The target is an MFS transporter from Pseudomonas.

Target sequence: LLAGIGLTWRLRLPVTPAADIAPALHWPAPILDDSLDRERGPVMVTLEYDIAPEHGPAFRQAMQAVGAMRRRNGAFSWALLQDSAEPRRWQEFFCDESWLEHLRHHHRVTQGEQRLEAAARQYQTPDVPIAIRHLLGGA

Starting minibinder: EKEKEFSFEVDGGKYLVPIDNPKYFLETAKMIIAYLIKVKGAKNIKFDKDLDEEEKKILQEFVDKLLSQ

Here is the predicted structure of the unmutated complex.
């Protein structure tokens, strides 16, 4: 079962990993143990950006610092891709080893590191939300 | 050791994937491939010749499995 943006929410803005998962909505199976859910992984986080083409090079450069930050905070991998058919669309991926490690990753981000995210996100088109998804492996 | 990097083609687009932790190279590649197939609807994935043959075989089998579902 893929973890993603909850379909029951009116606004499609992902906020936290726990809020992104709604497995209790439907599945009747007696499957989930809270401790087992924490060790489920790997987790891939995807972020989709809308960047005006004239800002692409600056965005790409700023995202290198973001990628380094993701790795420092525990991500075992990071990638940034640009859609060749829609060049304003950029896709960031990073992976944590488990749900628990992903929560720890979130906790480690410092205020100084939030400035790195802000520096890259200044290029996001106003009024277009950054779409965030969490994908779980091992399920 | 040295950062690993590969690219592959998906539906006419080419993606460059720099993976700087070779311990997780195949796992990361598989997750990105799964996202491209299952979420973005990619159907044609090709690998560059510079992947070693064992890694290419593993990834191609994974692609074939996902597309057969």
């Amino acid at each position: 079962l893929l973890a993603g943006i909850g379909l029951t929410w009116r606004l499609r803005l992902p906020v936290t990993p726990a809020a992104d998962i709604a497995p209790a909505l439907h599945w009747p199976a007696p499957i989930l143990d809270d401790s087992l859910d924490r060790e489920r992984g790997p987790v891939m986080v995807t972020l989709e950006y809308d960047i005006a083409p004239e800002h692409g090079p600056a965005f790409r450069q700023a995202m290198q610092a973001v990628g380094a930050m993701r790795r420092r905070n525990g991500a075992f991998s990071w990638a940034l891709l640009q859609d060749s058919a829609e060049p304003r669309r950029w896709q960031e991926f990073f992976c944590d080893e488990s749900w628990l490690e992903h929560l720890r990753h979130h906790h480690r981000v410092t205020q100084g590191e939030q400035r790195l995210e802000a520096a890259a996100r200044q290029y996001q088109t106003p009024d277009v939300p950054i779409a965030i998804r969490h994908l779980l492996g091992g399920a | 050791e040295k950062e690993k990097e590969f690219s592959f083609e998906v539906d006419g687009g080419k993606y460059l994937v720099p993976i700087d932790n070779p311990k997780y190279f195949l796992e990361t590649a598989k997750m990105i491939i799964a996202y491209l197939i299952k979420v973005k609807g990619a159907k044609n994935i090709k690998f560059d010749k510079d992947l070693d043959e064992e890694e290419k075989k593993i990834l191609q089998e994974f692609v074939d499995k996902l597309l057969s579902q």

All structures and binding outcomes here are predictions from modeled interfaces, not measurements.

The first trial puts leucine in place of Thr28 and histidine in place of Tyr35, both on the binder's first helix. The starting design has no reliable placement on the target, so neither old residue has a known partner. Judged against that parent sequence, the pair confers diminished predicted binding and is dropped. The variant cannot be placed with confidence either, which leaves no contacts to explain the result.

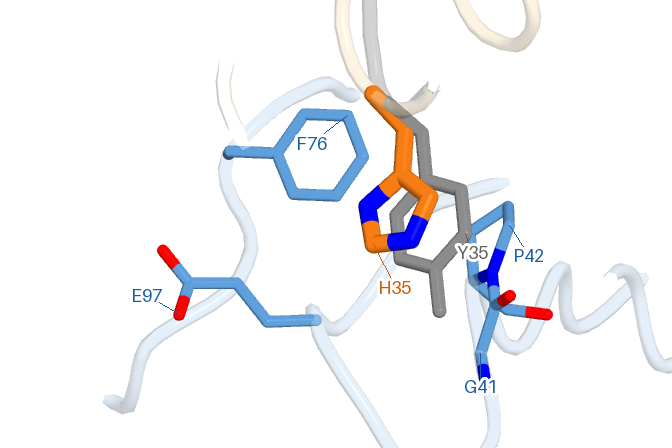
Histidine in place of Tyr35, superposed near target Pro42, Phe76 and Glu97, with the old side chain gray, the new one orange and target residues blue. The close-ups each come from a single predicted structure, whose polar contacts are dashed; only those that persist from model to model count as bonds in the text.

Next come asparagine in place of Leu16, on the second strand, and aspartate in place of Asn44, in a loop, again with no old contacts to consult. The model suggests that these mutations leave affinity far higher than before, and both are kept. The binder now docks, with Asn16 grazing target Ala79 and Leu81 and Asp44 making no lasting contact. So light a touch hardly explains the gain, and neither mutation can be credited alone.

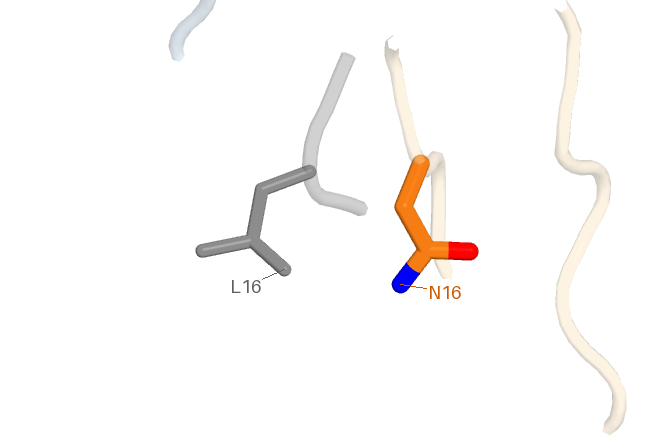
Asparagine in place of Leu16, with no target residue near enough to draw.

The third trial has lysine in place of Glu27 and proline in place of Tyr35. Glu27 rests on target Pro42 and Gly137 and hydrogen-bonds to the Gly138 backbone. Tyr35 lies across target Thr46, Gln91, Phe93 and Arg133, with a hydrogen bond to Gln91. Relative to the parent sequence, the pair greatly weakens the predicted association. No credible docking remains. Proline removes a well-seated ring and probably distorts the helix, although the charge reversal may contribute.

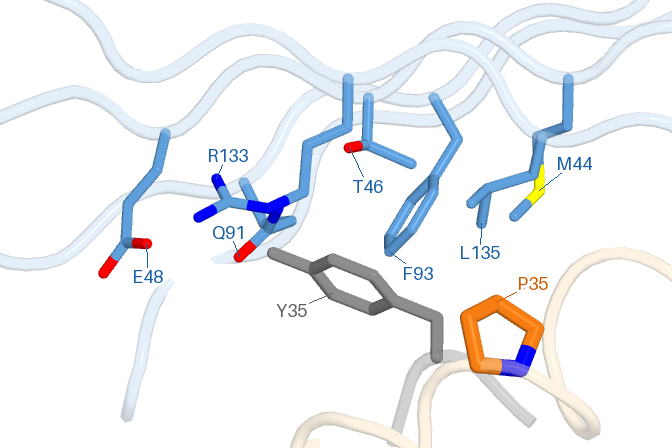
Proline in place of Tyr35, near target Thr46, Gln91, Phe93 and Arg133.

The following trial combines tyrosine in place of Phe8, a first-strand residue that just brushes target Leu81, with aspartate in place of Glu27, the neighbor of target Pro42. Predicted binding after these mutations is weaker, so the parent sequence stands. Tyr8 brushes the same leucine, but Asp27 holds on to nothing, perhaps because it is a methylene shorter. Elsewhere Tyr35 picks up target Leu135, while hydrogen bonds from Tyr15 to target Ser84 and from Asn21 to target Glu97 disappear.

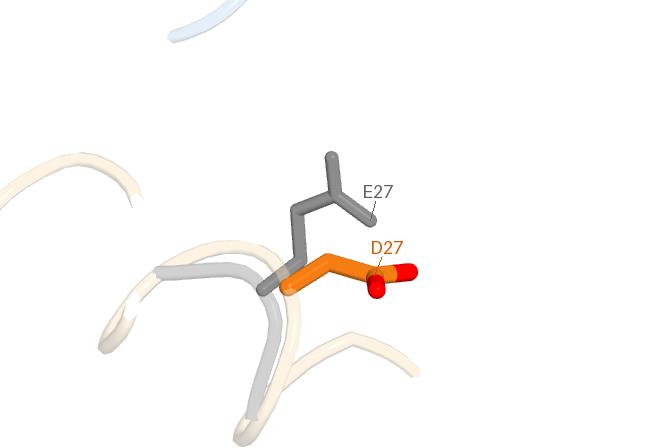
Aspartate in place of Glu27, superposed, with no target residue in drawing range.

Then we have glutamine in place of Tyr15 and asparagine in place of Asp20. From the second strand, Tyr15 leans on target Leu81 and hydrogen-bonds to Ser84. In the following loop, Asp20 forms a salt bridge with target Arg71 and meets Phe76 through both packing and a backbone hydrogen bond. The double mutation compromises predicted affinity. Gln15 keeps only the leucine contact and Asn20 only the backbone bond, so the missing charge and hydrogen bonds are both plausible causes.

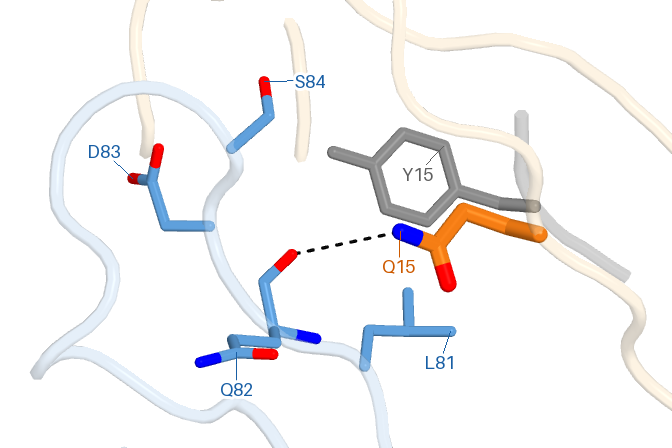
Glutamine in place of Tyr15, alongside target Leu81, Gln82, Asp83 and Ser84.

Back on the first helix, methionine in place of Lys30 accompanies lysine in place of Tyr35. Lys30 only skims target Trp9, whereas Tyr35 covers the patch around target Phe93. All told, this variant is expected to bind far more weakly, and it loses any well-defined position. A lysine at 35 would offer no flat ring and would bring positive charge toward target Arg133, which makes it the likelier cause, though it is not tested alone.

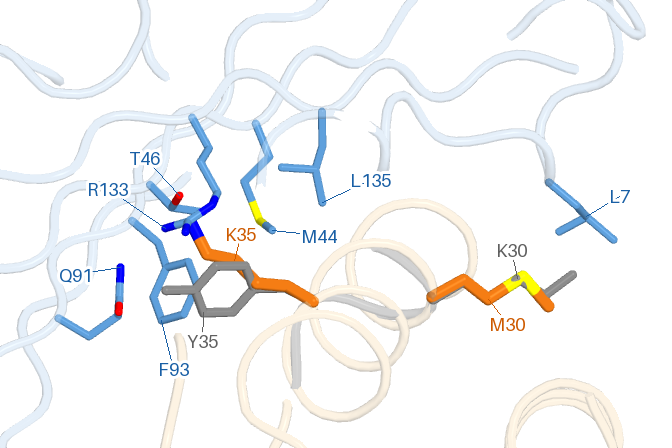
Lysine in place of Tyr35 and methionine in place of Lys30, superposed near target Leu7, Met44, Phe93 and Arg133.

The seventh trial is a single mutation, phenylalanine in place of Ile19, a second-strand residue that sits against target Phe76. Judged against the parent sequence, it confers sharply diminished predicted binding. The model can no longer settle on a complex. My reading is that the ring is too bulky for this spot, or that the strand benefits from a β-branched residue.

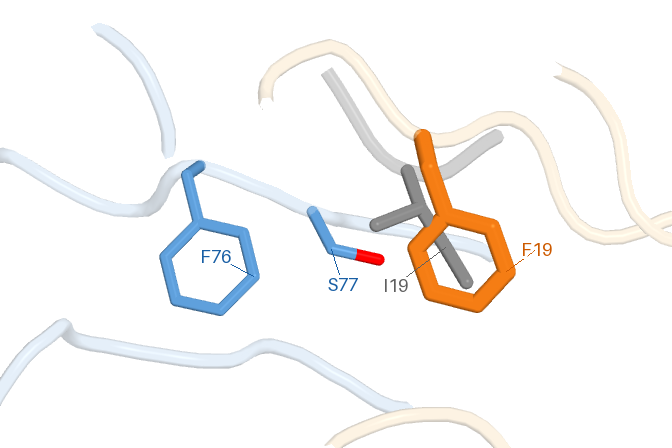
Phenylalanine in place of Ile19, superposed beside target Phe76 and Ser77.

Next door is leucine in place of Pro18, whose backbone hydrogen-bonds to target Ser77. The model suggests that this leaves affinity higher than before, and Leu18 joins the parent sequence. The binder shifts, and Leu18 pairs backbone to backbone with target Leu80. Unlike proline, leucine has an amide hydrogen to donate, which probably helps the two strands pair. Lys14 gains a backbone bond with target Ser84, Glu5 a salt bridge with target Arg60, and Phe8 a firmer seat on target Leu81. In exchange, Tyr15 lets go of target Ser84 and Val17 leaves target Ala79.

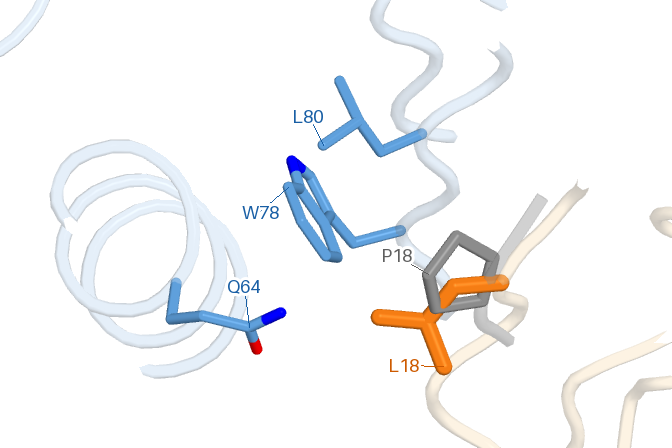
Leucine in place of Pro18, superposed near target Gln64, Trp78 and Leu80.

On the second helix, histidine in place of Phe62 changes a residue with no persistent target contact. Relative to the parent sequence, it strengthens the predicted association and is carried forward. His62 has no stable partner either, and Tyr15 loses a hydrogen bond to target Asp83, so the contacts do not explain the gain.

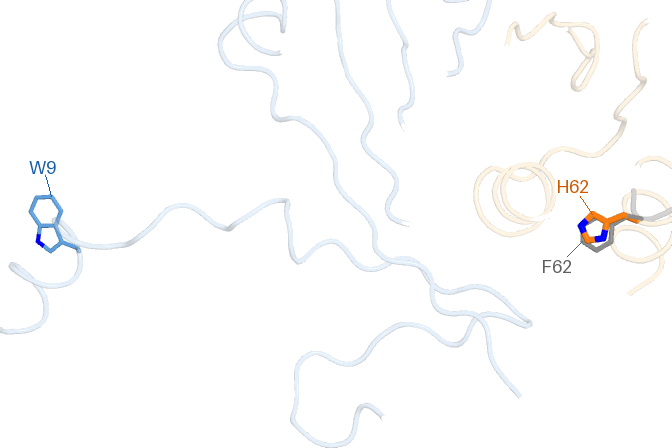
Histidine in place of Phe62, with target Trp9.

The tenth trial brings valine in place of Lys14 and lysine in place of Val39. Lys14 holds target Ser84 through its backbone, and Val39, on the first helix, rests against target Arg133. The mutations severely compromise predicted affinity. Val14 preserves the backbone bonds, but Lys39 scarcely reaches the arginine, as one might expect of like charges. Phe8 also comes off target Leu81, while Leu18 gains target Trp78. Repulsion is a reasonable explanation, but removing the lysine at 14 could matter too.

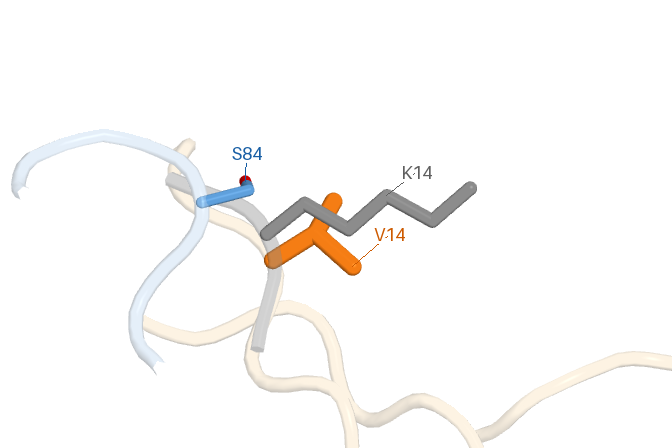
Valine in place of Lys14, next to target Ser84.

Methionine in place of Ala29 enlarges a first-helix residue that has no regular contact with the target. The mutation leaves predicted affinity roughly unchanged and is not retained. Leu18 again picks up target Trp78, but Met29 itself finds no partner, presumably because it points away from the interface.

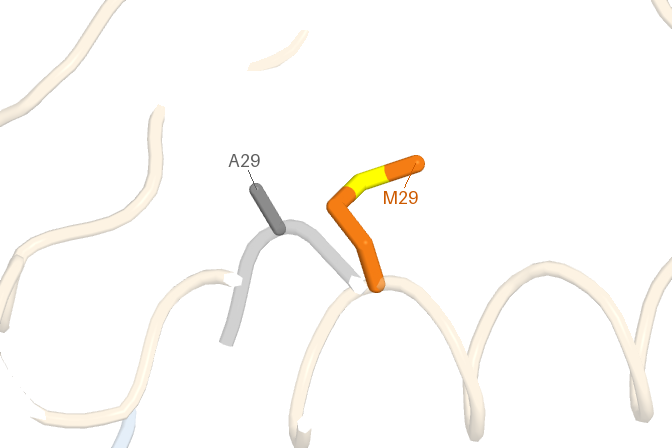
Methionine in place of Ala29, with no target residue close enough to show.

The next pair is serine in place of Glu5, the first-strand partner of target Arg60, and phenylalanine in place of Tyr24, a loop residue lying on target Phe76. All told, the variant is predicted to bind much more weakly. Phe24 keeps the aromatic contact, but Ser5 engages nothing. The binder moves, separating Phe8 from target Leu81 and breaking the backbone bond between Asn16 and target Gln82. The salt bridge may help hold the strands in position, although the lost tyrosine hydroxyl cannot be excluded as a cause.

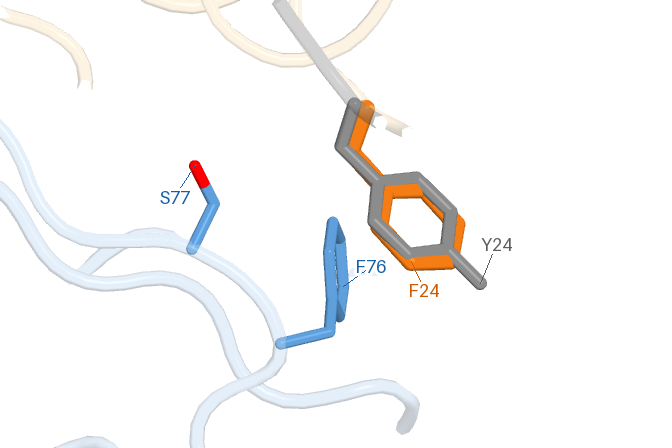
Phenylalanine in place of Tyr24, beside target Phe76 and Ser77.

Alanine in place of Leu18 then comes with threonine in place of Ile32. Leu18 pairs with the backbone of target Leu80, and Ile32 presses on target Phe93 from the first helix. Judged against the parent sequence, the two confer greatly diminished binding in the model, with no trustworthy docking. Alanine can still donate a backbone hydrogen bond, so I suspect its lower strand propensity, the loss of hydrophobic bulk at either site, or both.

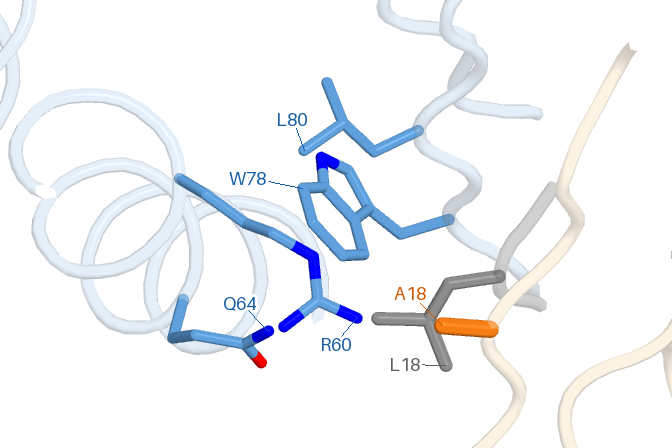
Alanine in place of Leu18, superposed near target Arg60, Gln64, Trp78 and Leu80.

Isoleucine in place of Val39 adds one carbon to the side chain touching target Arg133. The model suggests that this leaves affinity about where it was, and valine stays. Ile39 reaches target Leu135 as well as the arginine. Either branched hydrophobic residue seems adequate here, with little to gain from the extra reach.

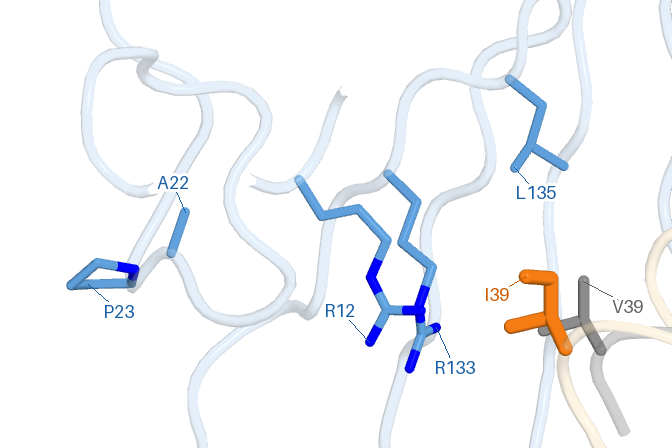
Isoleucine in place of Val39, with target Arg12, Pro23, Arg133 and Leu135.

The fifteenth trial puts glutamate in place of Asp20 and alanine in place of Glu27. By now Asp20 nestles against target Arg71 and Trp78, forming a salt bridge with the first and hydrogen bonds with the backbone of the second, while Glu27 lies on target Phe76. Relative to the parent sequence, the mutations greatly weaken the computed association, and the binder's placement becomes uncertain. Glutamate preserves the charge at 20, so its extra length may spoil the local geometry, but the loss of packing at 27 could also be responsible.

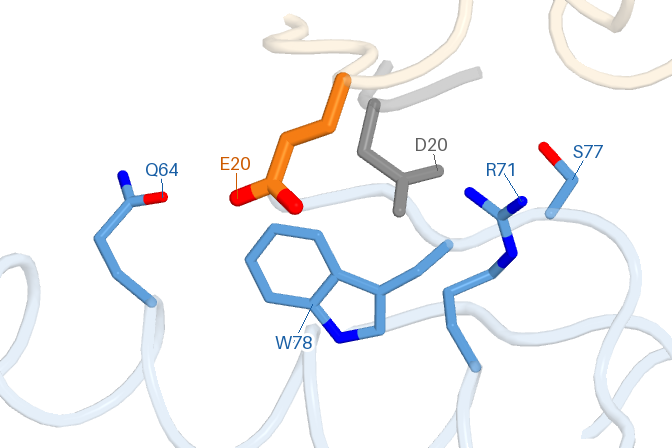
Glutamate in place of Asp20, superposed among target Gln64, Arg71, Ser77 and Trp78.

Glutamine in place of Glu3 is paired with alanine in place of Val63. Glu3, in the N-terminal loop, lightly touches target Gln64, and Val63, on the second helix, has no sustained target contact. Predicted binding after these mutations is stronger, and both enter the parent sequence. Gln3 now hydrogen-bonds to target Gln64, while Ala63 remains unengaged. An amide can both donate and accept, which may suit that partner, though an indirect effect of Ala63 is possible.

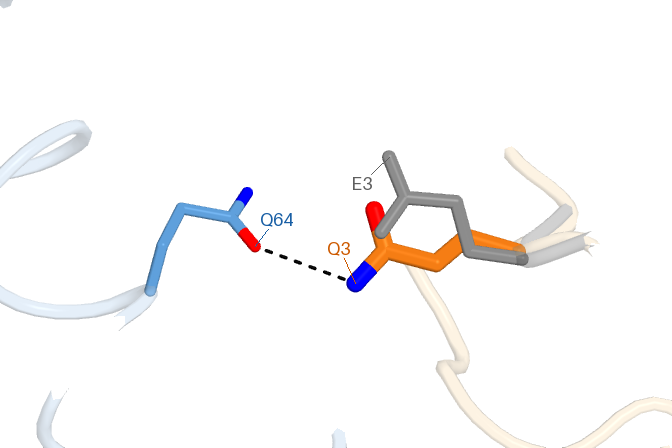
Glutamine in place of Glu3, beside target Gln64.

Phenylalanine in place of Tyr35 removes a hydroxyl. At this stage the tyrosine covers target Met44, Thr46, Phe93 and Leu135 and hydrogen-bonds to Glu48 and Gln91. The mutation essentially spares predicted affinity, and tyrosine stays. Phe35 loses the hydrogen bonds but keeps the packing and also rests on target Gln91. The ring therefore appears to matter most, consistent with the poorer predictions for histidine, proline and lysine, although each of those came with another mutation.

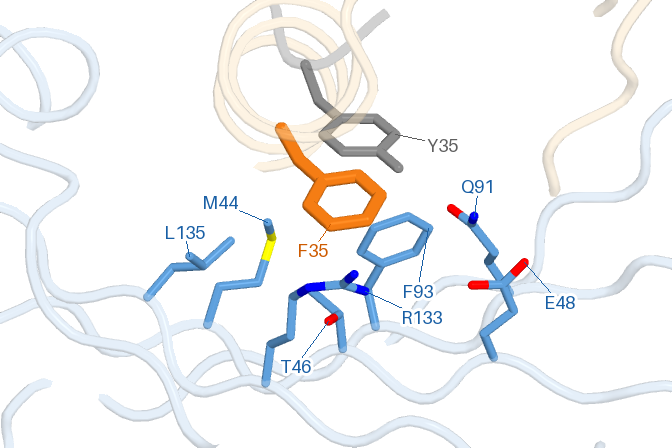
Phenylalanine in place of Tyr35, among target Met44, Thr46, Glu48, Gln91, Phe93 and Leu135.

The best design is the one from the sixteenth trial, carrying Gln3, Asn16, Leu18, Asp44, His62 and Ala63. It has a confidently modeled interface and is predicted to bind far better than the start.

Final sequence: EKQKEFSFEVDGGKYNVLIDNPKYFLETAKMIIAYLIKVKGAKDIKFDKDLDEEEKKILQEHADKLLSQ

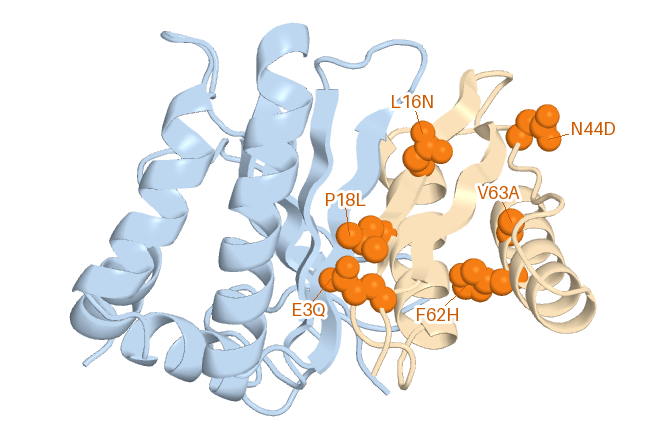
The whole final complex, with the target pale blue, the binder pale orange and side chains that differ from the start as orange spheres.

For this target, the predictions favor a binder strand that pairs with its backbone: binder Lys14, Asn16, Leu18 and the loop residue Asp20 meet target Ser84, Gln82, Leu80 and Trp78, respectively. Position 18 seems to want a free amide hydrogen and a hydrophobic side chain such as leucine. Binder Phe8, Tyr15 and Val17 supply nonpolar surface around target Leu81. Polar anchors complete this side, with glutamate at 5 for target Arg60, aspartate at 20 for target Arg71, and probably glutamine at 3 for target Gln64.

Along the first helix, the models favor tyrosine or phenylalanine at 35 and hydrophobic residues at 31, 32 and 39, together covering target Met44, Phe93, Arg133 and Leu135. Binder Tyr24, Glu27 and Met31 gather around target Phe76, Thr28 hydrogen-bonds to target Ser77, and Lys40 pairs with target Glu48. The predictions argue most directly against proline at 18 and, in the earlier docking, phenylalanine at 19. With the caution due to paired mutations, they also disfavor lysine near target Arg133, proline in the helix, altering the acids at 5 and 20, and trimming the side chains at 27 and 32.